Editing a minibinder against a Tsukamurella DUF4279 protein

The target is a DUF4279 domain-containing protein from Tsukamurella, and the sequence used here may represent a single domain.

Target sequence: MPLIHRAVASLQLSGLALDPSAITRTLGTSPTLSYARGDLVPAGRGTRTARFGLWSLAVEDTEPADIDTQVTRLLTGLPTDLGVWRELSDQYTLRLFCGWFLQGGNEGVTLSPTTLASLGARGIALDLDIYSAPYRFDDSV

Starting minibinder, 65 residues: MKKELADKLLDIVDEALEKVDDAYFGTKYKKGKYEVHFSEPGDYPVLVDNVWYLIDNDGNVERLN

Backbone model:
Amino acid sequence: MPLIHRAVASLQLSGLALDPSAITRTLGTSPTLSYARGDLVPAGRGTRTARFGLWSLAVEDTEPADIDTQVTRLLTGLPTDLGVWRELSDQYTLRLFCGWFLQGGNEGVTLSPTTLASLGARGIALDLDIYSAPYRFDDSV
Amino acid sequence: MKKELADKLLDIVDEALEKVDDAYFGTKYKKGKYEVHFSEPGDYPVLVDNVWYLIDNDGNVERLN
């Protein structure tokens, strides 16, 4: 099976009242990127005012895509107590952001049942941002 | 990667961020042959000439395909 060429992944918590320091304390891990609503944040080479709070923890990209490994790496350093996750998901939106970059016309990836169960038990939704390979007719253009 | 292309990609990402009020997941900015996407915060995939580039806030430019 042709695998998706490259995958990026990050665990993201968001909310209008999100306090990044509180999330860091609760999860016991420093984020890759965090801000509160109203913060000036990098945007390209300039700045923008944050419209919501964010706590984001990225993991290493994979080539080819290996979502199970990305989830394992993310969760290994985080609390295993599902009560912690219920409290977070009651207050914030919890998402695993996945960026998938295809290079061929028909590529895929499998998420294991263990991965799906781990995300579901923690109230973590999947956000899939999928970039198709550009299409070309060699003899028409 | 050639410095001229990397500088152009950085410039077009900055222009996209200046002109798009809701530069978040699912929004696009198209100018000429460049198509700037807004992925996770701080990541800007750009499609040009059938090639994807990934630009970030630290000035890194990476060819993806």

The site spans several target strands, which present the nonpolar V8, F97 and F101 along with Y131, R6 and D129. Beside them lie the target segment from P42 to R45 and loops bearing D61 and P134. All structures and binding effects described here are computed, and only experiments could confirm them. Every edit is to the binder, and each design is made from and compared with the current lead, initially the starting sequence.

Design 1. The edits are D22N, Y44F and N50F. Binder D22 grazes target R48 and R51, Y44 hydrogen-bonds to the backbone of target G44, and N50 rests against target P134. Predicted binding is essentially unchanged, so the edits are set aside. F44 lacks the hydroxyl and loses the hydrogen bond, N22 only brushes target R51, and F50 spreads over target P134, Y135 and R136. Gains and losses may cancel, or each may matter little.

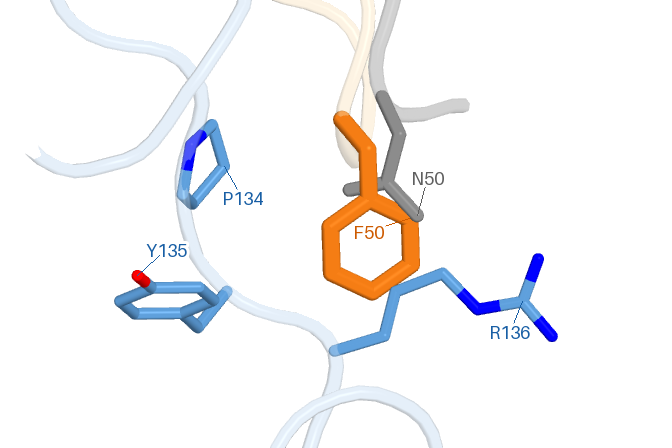
N50F near target P134, Y135 and R136, with the old side chain gray, the new one orange and target residues blue. Dashes in these pictures mark polar contacts in a single prediction; the text goes by what most predictions agree on, which may be fewer bonds.

Design 2. This design combines D14N, D21W and N65S. Binder D14 holds target R45 through a salt bridge and a backbone hydrogen bond, D21 bonds through its backbone to target R48, and N65 skims target L102, Q103 and P134. The predicted effect is negative, and no reliable binding arrangement emerges. Removing the charge that pairs with R45 is a plausible cause, though the edits cannot be separated.

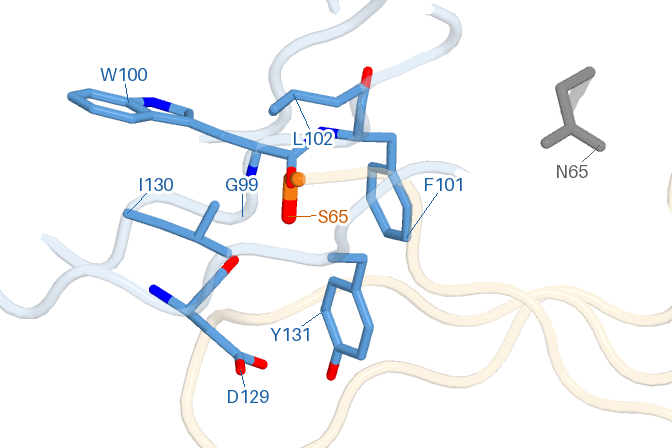
N65S, with the variant laid onto the earlier design's pose, shown with target G99 to L102 and D129 to Y131.

Design 3. Next come L17D, F25Y and E40N. Binder L17 lies against target A43, F25 against target F97 and D129, and E40 touches target F97 while hydrogen-bonding to target S10. By the model, this design is less likely to bind, and its position on the target is uncertain. Replacing leucine with a charged group beside an alanine could be costly, but any of the edits might contribute.

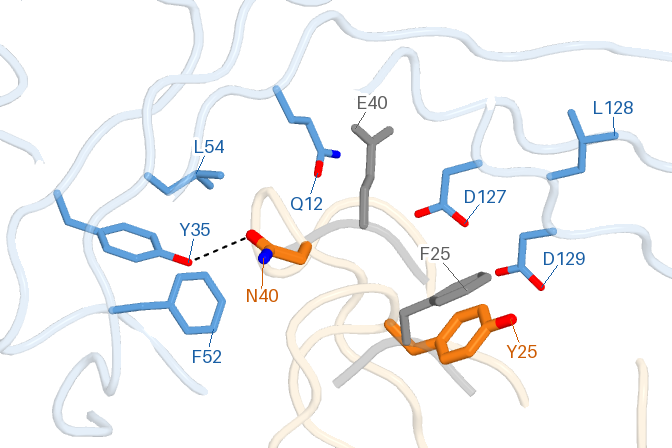
E40N and F25Y, shown with target Q12, Y35, F52, L54 and D127 to D129.

Design 4. The edits are D11Y, P41R, P45E and L64I. Binder D11 pairs with target R45, P41 meets target L33 and L54, P45 sits against target F101 and Y131, and L64 also touches F101. The set is predicted to impair binding, leaving no trustworthy model of the complex. It removes a salt bridge and puts charges where prolines met largely nonpolar surfaces, either of which could explain the result.

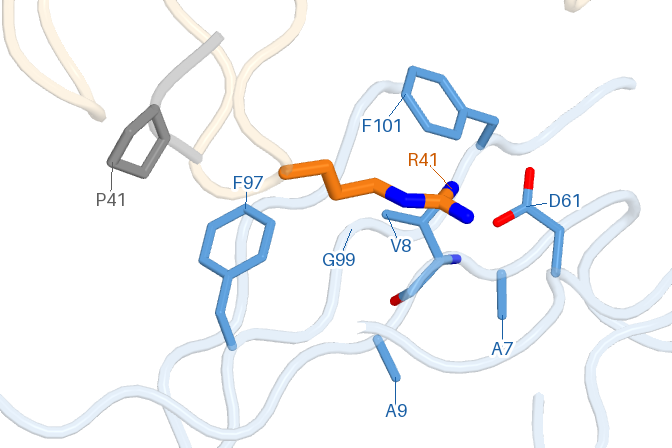
P41R, with the variant laid onto the earlier design's pose, shown with target A7 to A9, D61, F97, G99 and F101.

Design 5. The single edit D43R replaces a binder loop aspartate that has no lasting target contact. It is predicted to improve binding, and the design becomes the current lead. R43 forms a salt bridge with target D61. A long, positive side chain probably suits this acidic neighbor better than a short, negative one, even though binder E62 now also lies near D61.

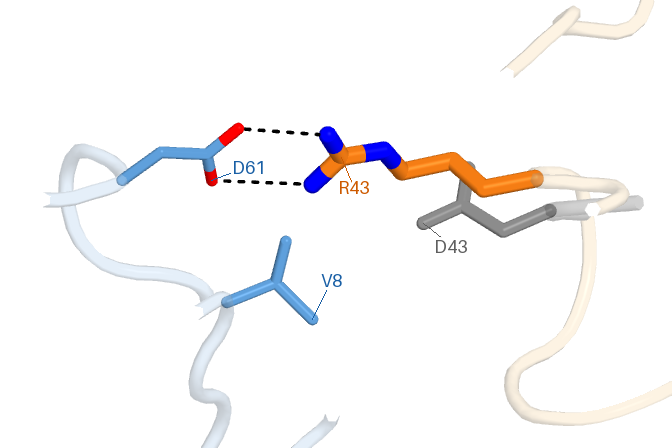
D43R, shown with target V8 and D61.

Design 6. R43Y exchanges the arginine that pairs with target D61 for tyrosine. The design is expected to be a weaker binder, so R43 stays. The model cannot place the variant with confidence. Tyrosine is large but uncharged, which suggests that bulk alone cannot stand in for the salt bridge.

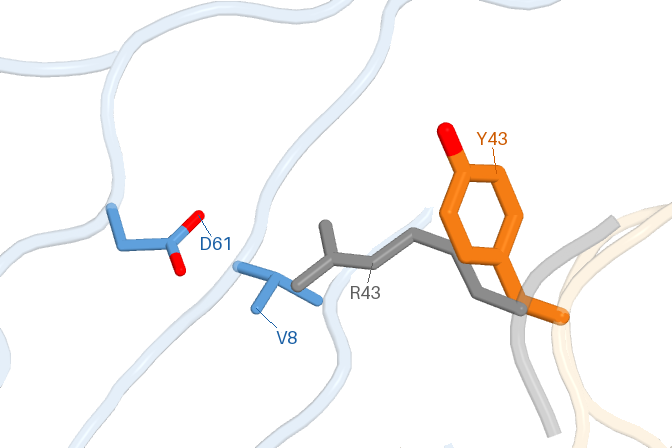
R43Y, shown with target V8 and D61.

Design 7. N57D alters a binder loop residue that nestles against target P42, A43 and G44 and hydrogen-bonds to the backbones of P42 and G44. The design is predicted to bind more weakly, with no dependable pose. Aspartate has nearly the same shape as asparagine, but it adds a charge and cannot donate a side-chain hydrogen bond. This stretch of backbone may therefore prefer the neutral amide.

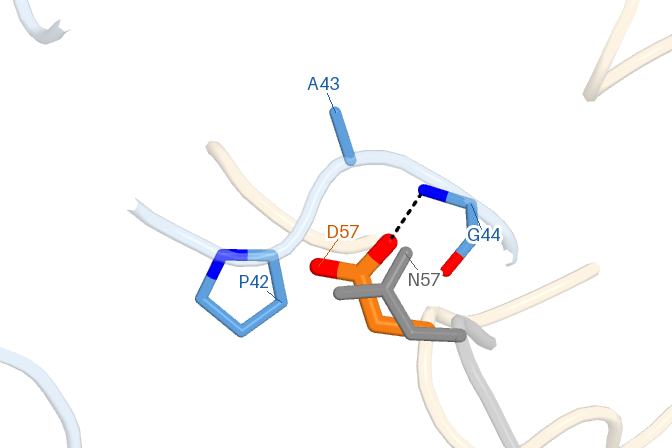
N57D, shown with target P42, A43 and G44.

Design 8. W52Y replaces a binder strand tryptophan that covers target Y131 and P134 and hydrogen-bonds to the backbone of target S132. The predicted effect is about neutral, and W52 is kept. Tyrosine preserves the packing but loses the S132 bond. Elsewhere, binder P41 leaves target L54, and binder N57 loses its bond to target P42. Aromatic packing may matter more here than these individual contacts.

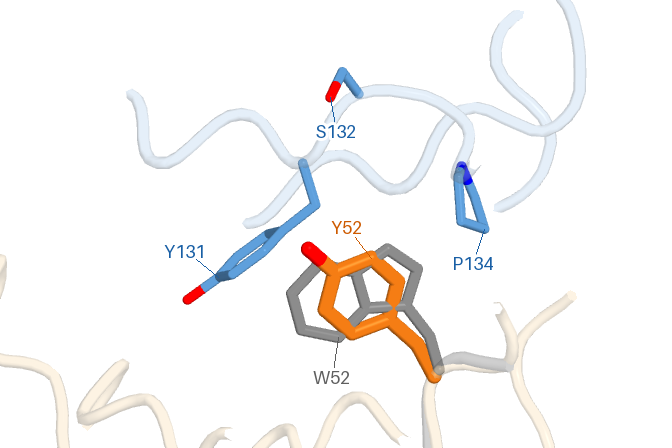
W52Y, shown with target Y131, S132 and P134.

Design 9. This design joins F25Q, R43A and N57M. In the current lead, binder F25 has no persistent contact, R43 pairs with target D61, and N57 bonds to the backbones of target P42 and G44. The model makes it far less likely to bind and finds no convincing placement. Losing both the positive charge and the amide is a likely explanation, consistent with designs 6 and 7.

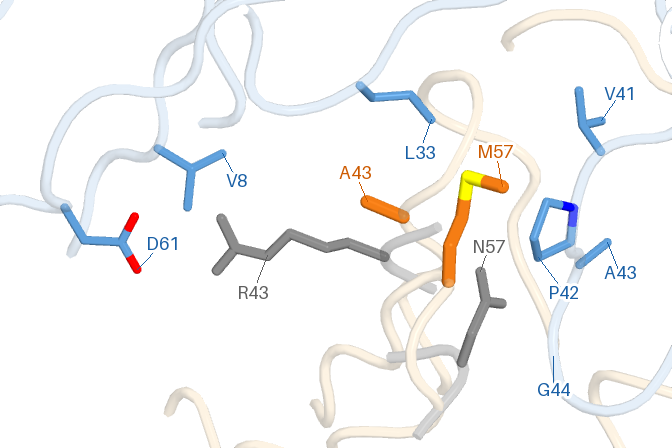
N57M and R43A, shown with target V8, L33, V41 to G44 and D61.

Design 10. E40M changes the binder glutamate that hydrogen-bonds to target S10 and touches target F97. The result is predicted to bind more tightly and becomes the current lead. M40 reaches across target V8, F97, F101 and Y131, where a flexible, nonpolar chain probably fits better than a carboxylate that must shed its water. In addition, binder D7 gains a salt bridge to target R45, binder F25 meets target L54, and binder S39 hydrogen-bonds to target Y131.

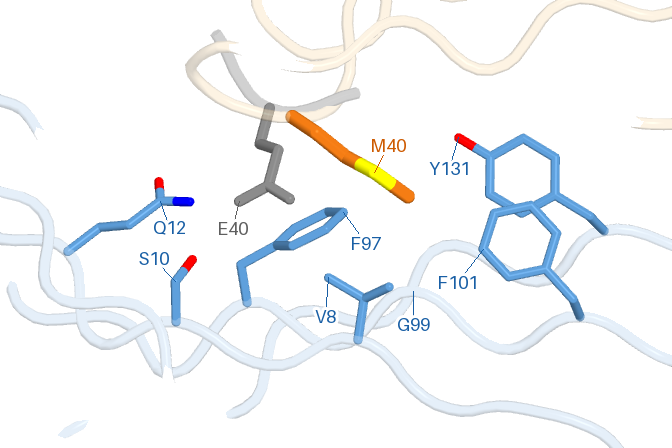
E40M, shown with target V8, S10, Q12, F97, G99, F101 and Y131.

Design 11. L64I is now tried alone. Binder L64 leans on target R6 and F101, and its backbone hydrogen-bonds to target H5. The predicted effect is positive, and I64 is carried forward. Isoleucine has the same partners, so the contacts do not explain the gain, although its different branching might improve the fit. Design 4 also contained this edit, showing how a combination can conceal a useful change.

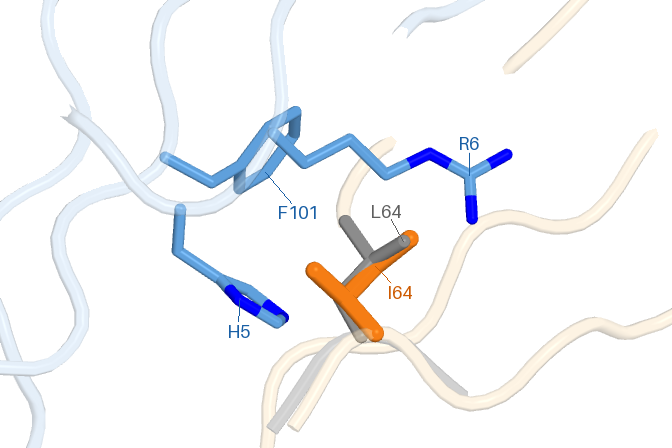
L64I, shown with target H5, R6 and F101.

Design 12. The edits are F25Q, K30I, S39L and P41A. Binder F25 now touches target F52, and K30 has no regular partner. Binder S39 contacts target F97 and hydrogen-bonds to target D129 and Y131, while P41 meets target Q12 and L54. This combination is expected to be a stronger binder and becomes the current lead. L39 keeps the F97 contact without the hydrogen bonds, A41 makes only glancing contacts, and Q25 and I30 make no steady ones. Binder N50 settles against target P134. Leucine may suit the aromatic F97, but no edit can be credited individually.

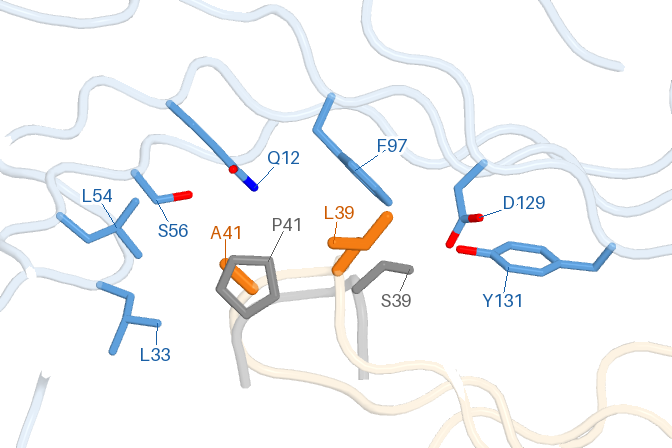
P41A and S39L, shown with target Q12, L33, L54, S56, F97, D129 and Y131.

Design 13. L54K puts lysine in place of the binder's own L54, a strand residue that lies against target F101. The edit is predicted to impair binding severely and is discarded. No credible pose remains. Burying a charge against the phenyl ring is probably unfavorable, and the binder's fold might also suffer.

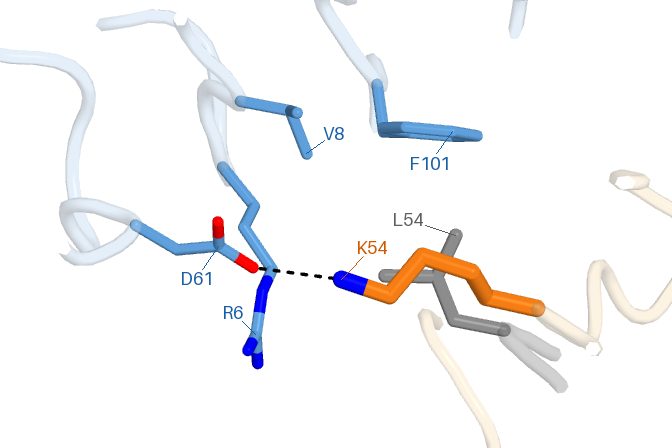
Binder L54K, shown with target R6, V8, D61 and F101.

Design 14. N50D alters the binder asparagine lying against target P134 and Y135. By the model, the design is about as likely to bind as the current lead, which is retained. D50 merely brushes P134. With the result for phenylalanine in design 1, this suggests a tolerant loop position.

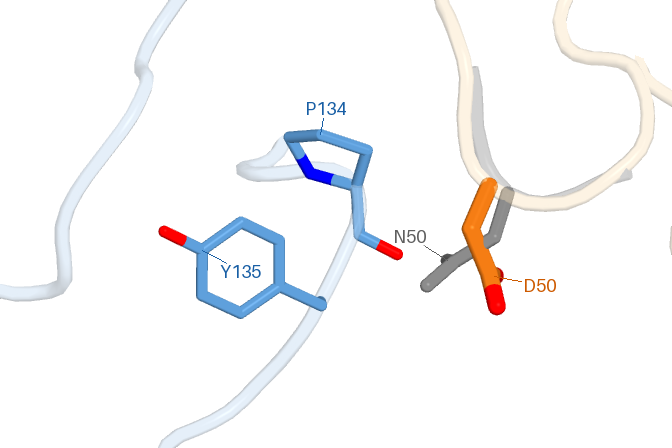
N50D, shown with target P134 and Y135.

Design 15. This design combines G26P, A41P and L47F. Binder G26 and L47 have no stable target contacts, and A41 lightly touches target Q12, L33, L54 and S56. Together the edits are predicted to improve binding, giving a new current lead. The restored P41 fits against target S56 and F97, and F47 reaches target P134. P26 makes no steady contact but might stiffen its loop. Added packing could explain the gain, though each edit's share is unknown.

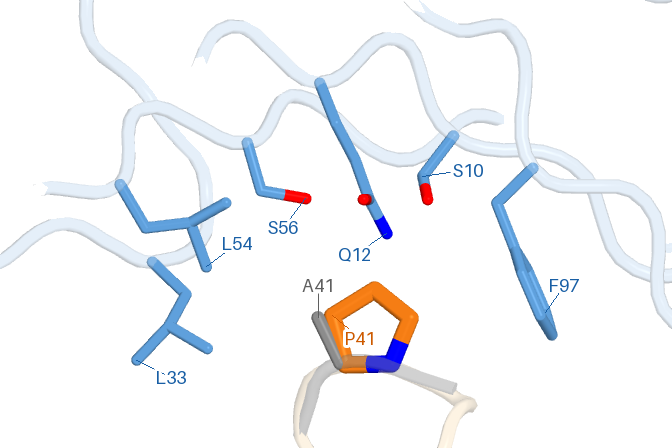
A41P, shown with target S10, Q12, L33, L54, S56 and F97.

Design 16. The edits are T27A, L39S, N57D and I64L. Binder T27 has no consistent partner, L39 touches target F97, N57 bonds to target P42 and G44, and I64 contacts target H5, R6 and F101. The design is predicted to bind much more weakly. S39 gains a hydrogen bond to target D129, as does the backbone of binder L17 to target R48. However, D57 loses the P42 bond and binder P41 leaves F97. N57D and I64L are reasonable suspects, given designs 7 and 11.

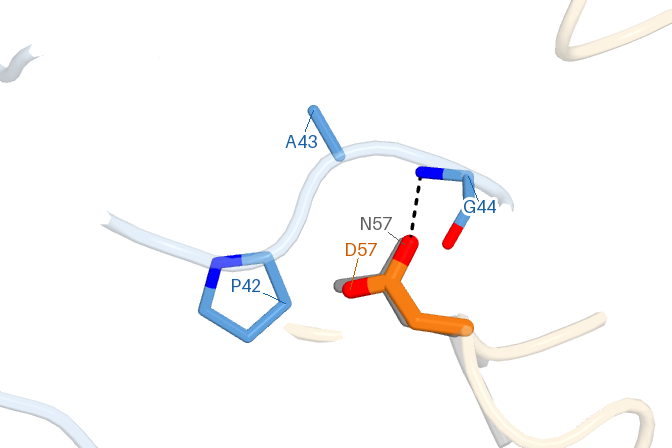
N57D, shown with target P42, A43 and G44.

Design 17. Here the edits are Q25F, T27A, I64L and N65Q. Binder Q25 grazes target R51, T27 has no steady partner, I64 contacts target H5, R6 and F101, and N65 touches target P134. The predicted effect is strongly negative. F25 reaches target F52, Q65 adds target Q103, and binder D22 pairs with target R51. Meanwhile, binder M40, P41 and W52 lose their respective contacts with target Y131, F97 and P134. Gains at the edge may not repay losses in the center. T27A and I64L also occur in design 16, so either could contribute.

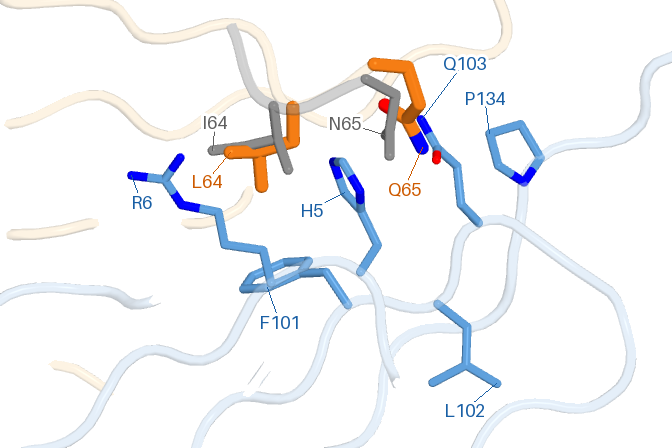
I64L and N65Q, shown with target H5, R6, F101 to Q103 and P134.

Design 18. The edits are D14E, I64T and N65F. Binder D14 pairs with target R45, I64 lies against target R6 and F101, and N65 touches target P134. This design is expected to be a weaker binder and is not kept. E14 preserves the salt bridge, and F65 adds target H5 and Q103, but T64 loses R6. Elsewhere, binder D21 and Y24 gain contacts with target R51, while binder W52 leaves P134 and binder D7 loses a hydrogen bond to R45. Threonine branches like isoleucine but may be too small or polar here, although its effect is not isolated.

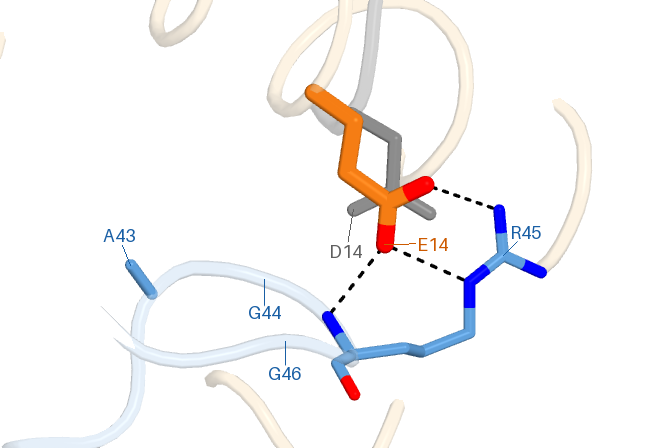
D14E, shown with target A43, G44, R45 and G46.

The best design overall is design 15, which carries F25Q, G26P, K30I, S39L, E40M, D43R, L47F and L64I relative to the start. It is predicted to bind far more tightly than the starting minibinder, and its interface is modelled with confidence.

Final sequence: MKKELADKLLDIVDEALEKVDDAYQPTKYIKGKYEVHFLMPGRYPVFVDNVWYLIDNDGNVERIN

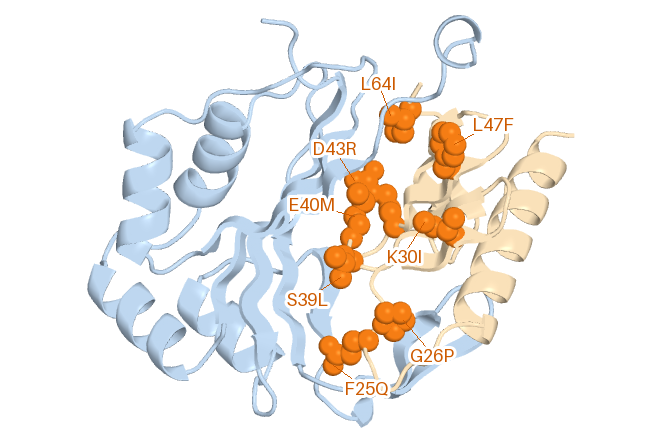
The whole final complex, with the target pale blue, the binder pale orange and side chains that differ from the start as orange spheres.

The predictions favor nonpolar side chains over the target surface formed by V8, F97, F101 and Y131. Single edits support methionine at binder position 40, leucine at 54 and isoleucine at 64. Binder L39, P41 and P45 extend this packing, and F47 reaches target P134, although none was tested alone. Binder position 52 accepts tryptophan or tyrosine, and position 50 appears permissive.

Around this center, the model favors arginine at binder position 43 for target D61 and asparagine at 57 for the backbone of target P42 and G44. The best design also keeps binder D7, D11 and D14 around target R45, and binder E62 opposite target R6. The predictions argue against a charge at binder position 54 or 57, against losing the positive charge at 43, and against trading central packing for extra contacts at the rim.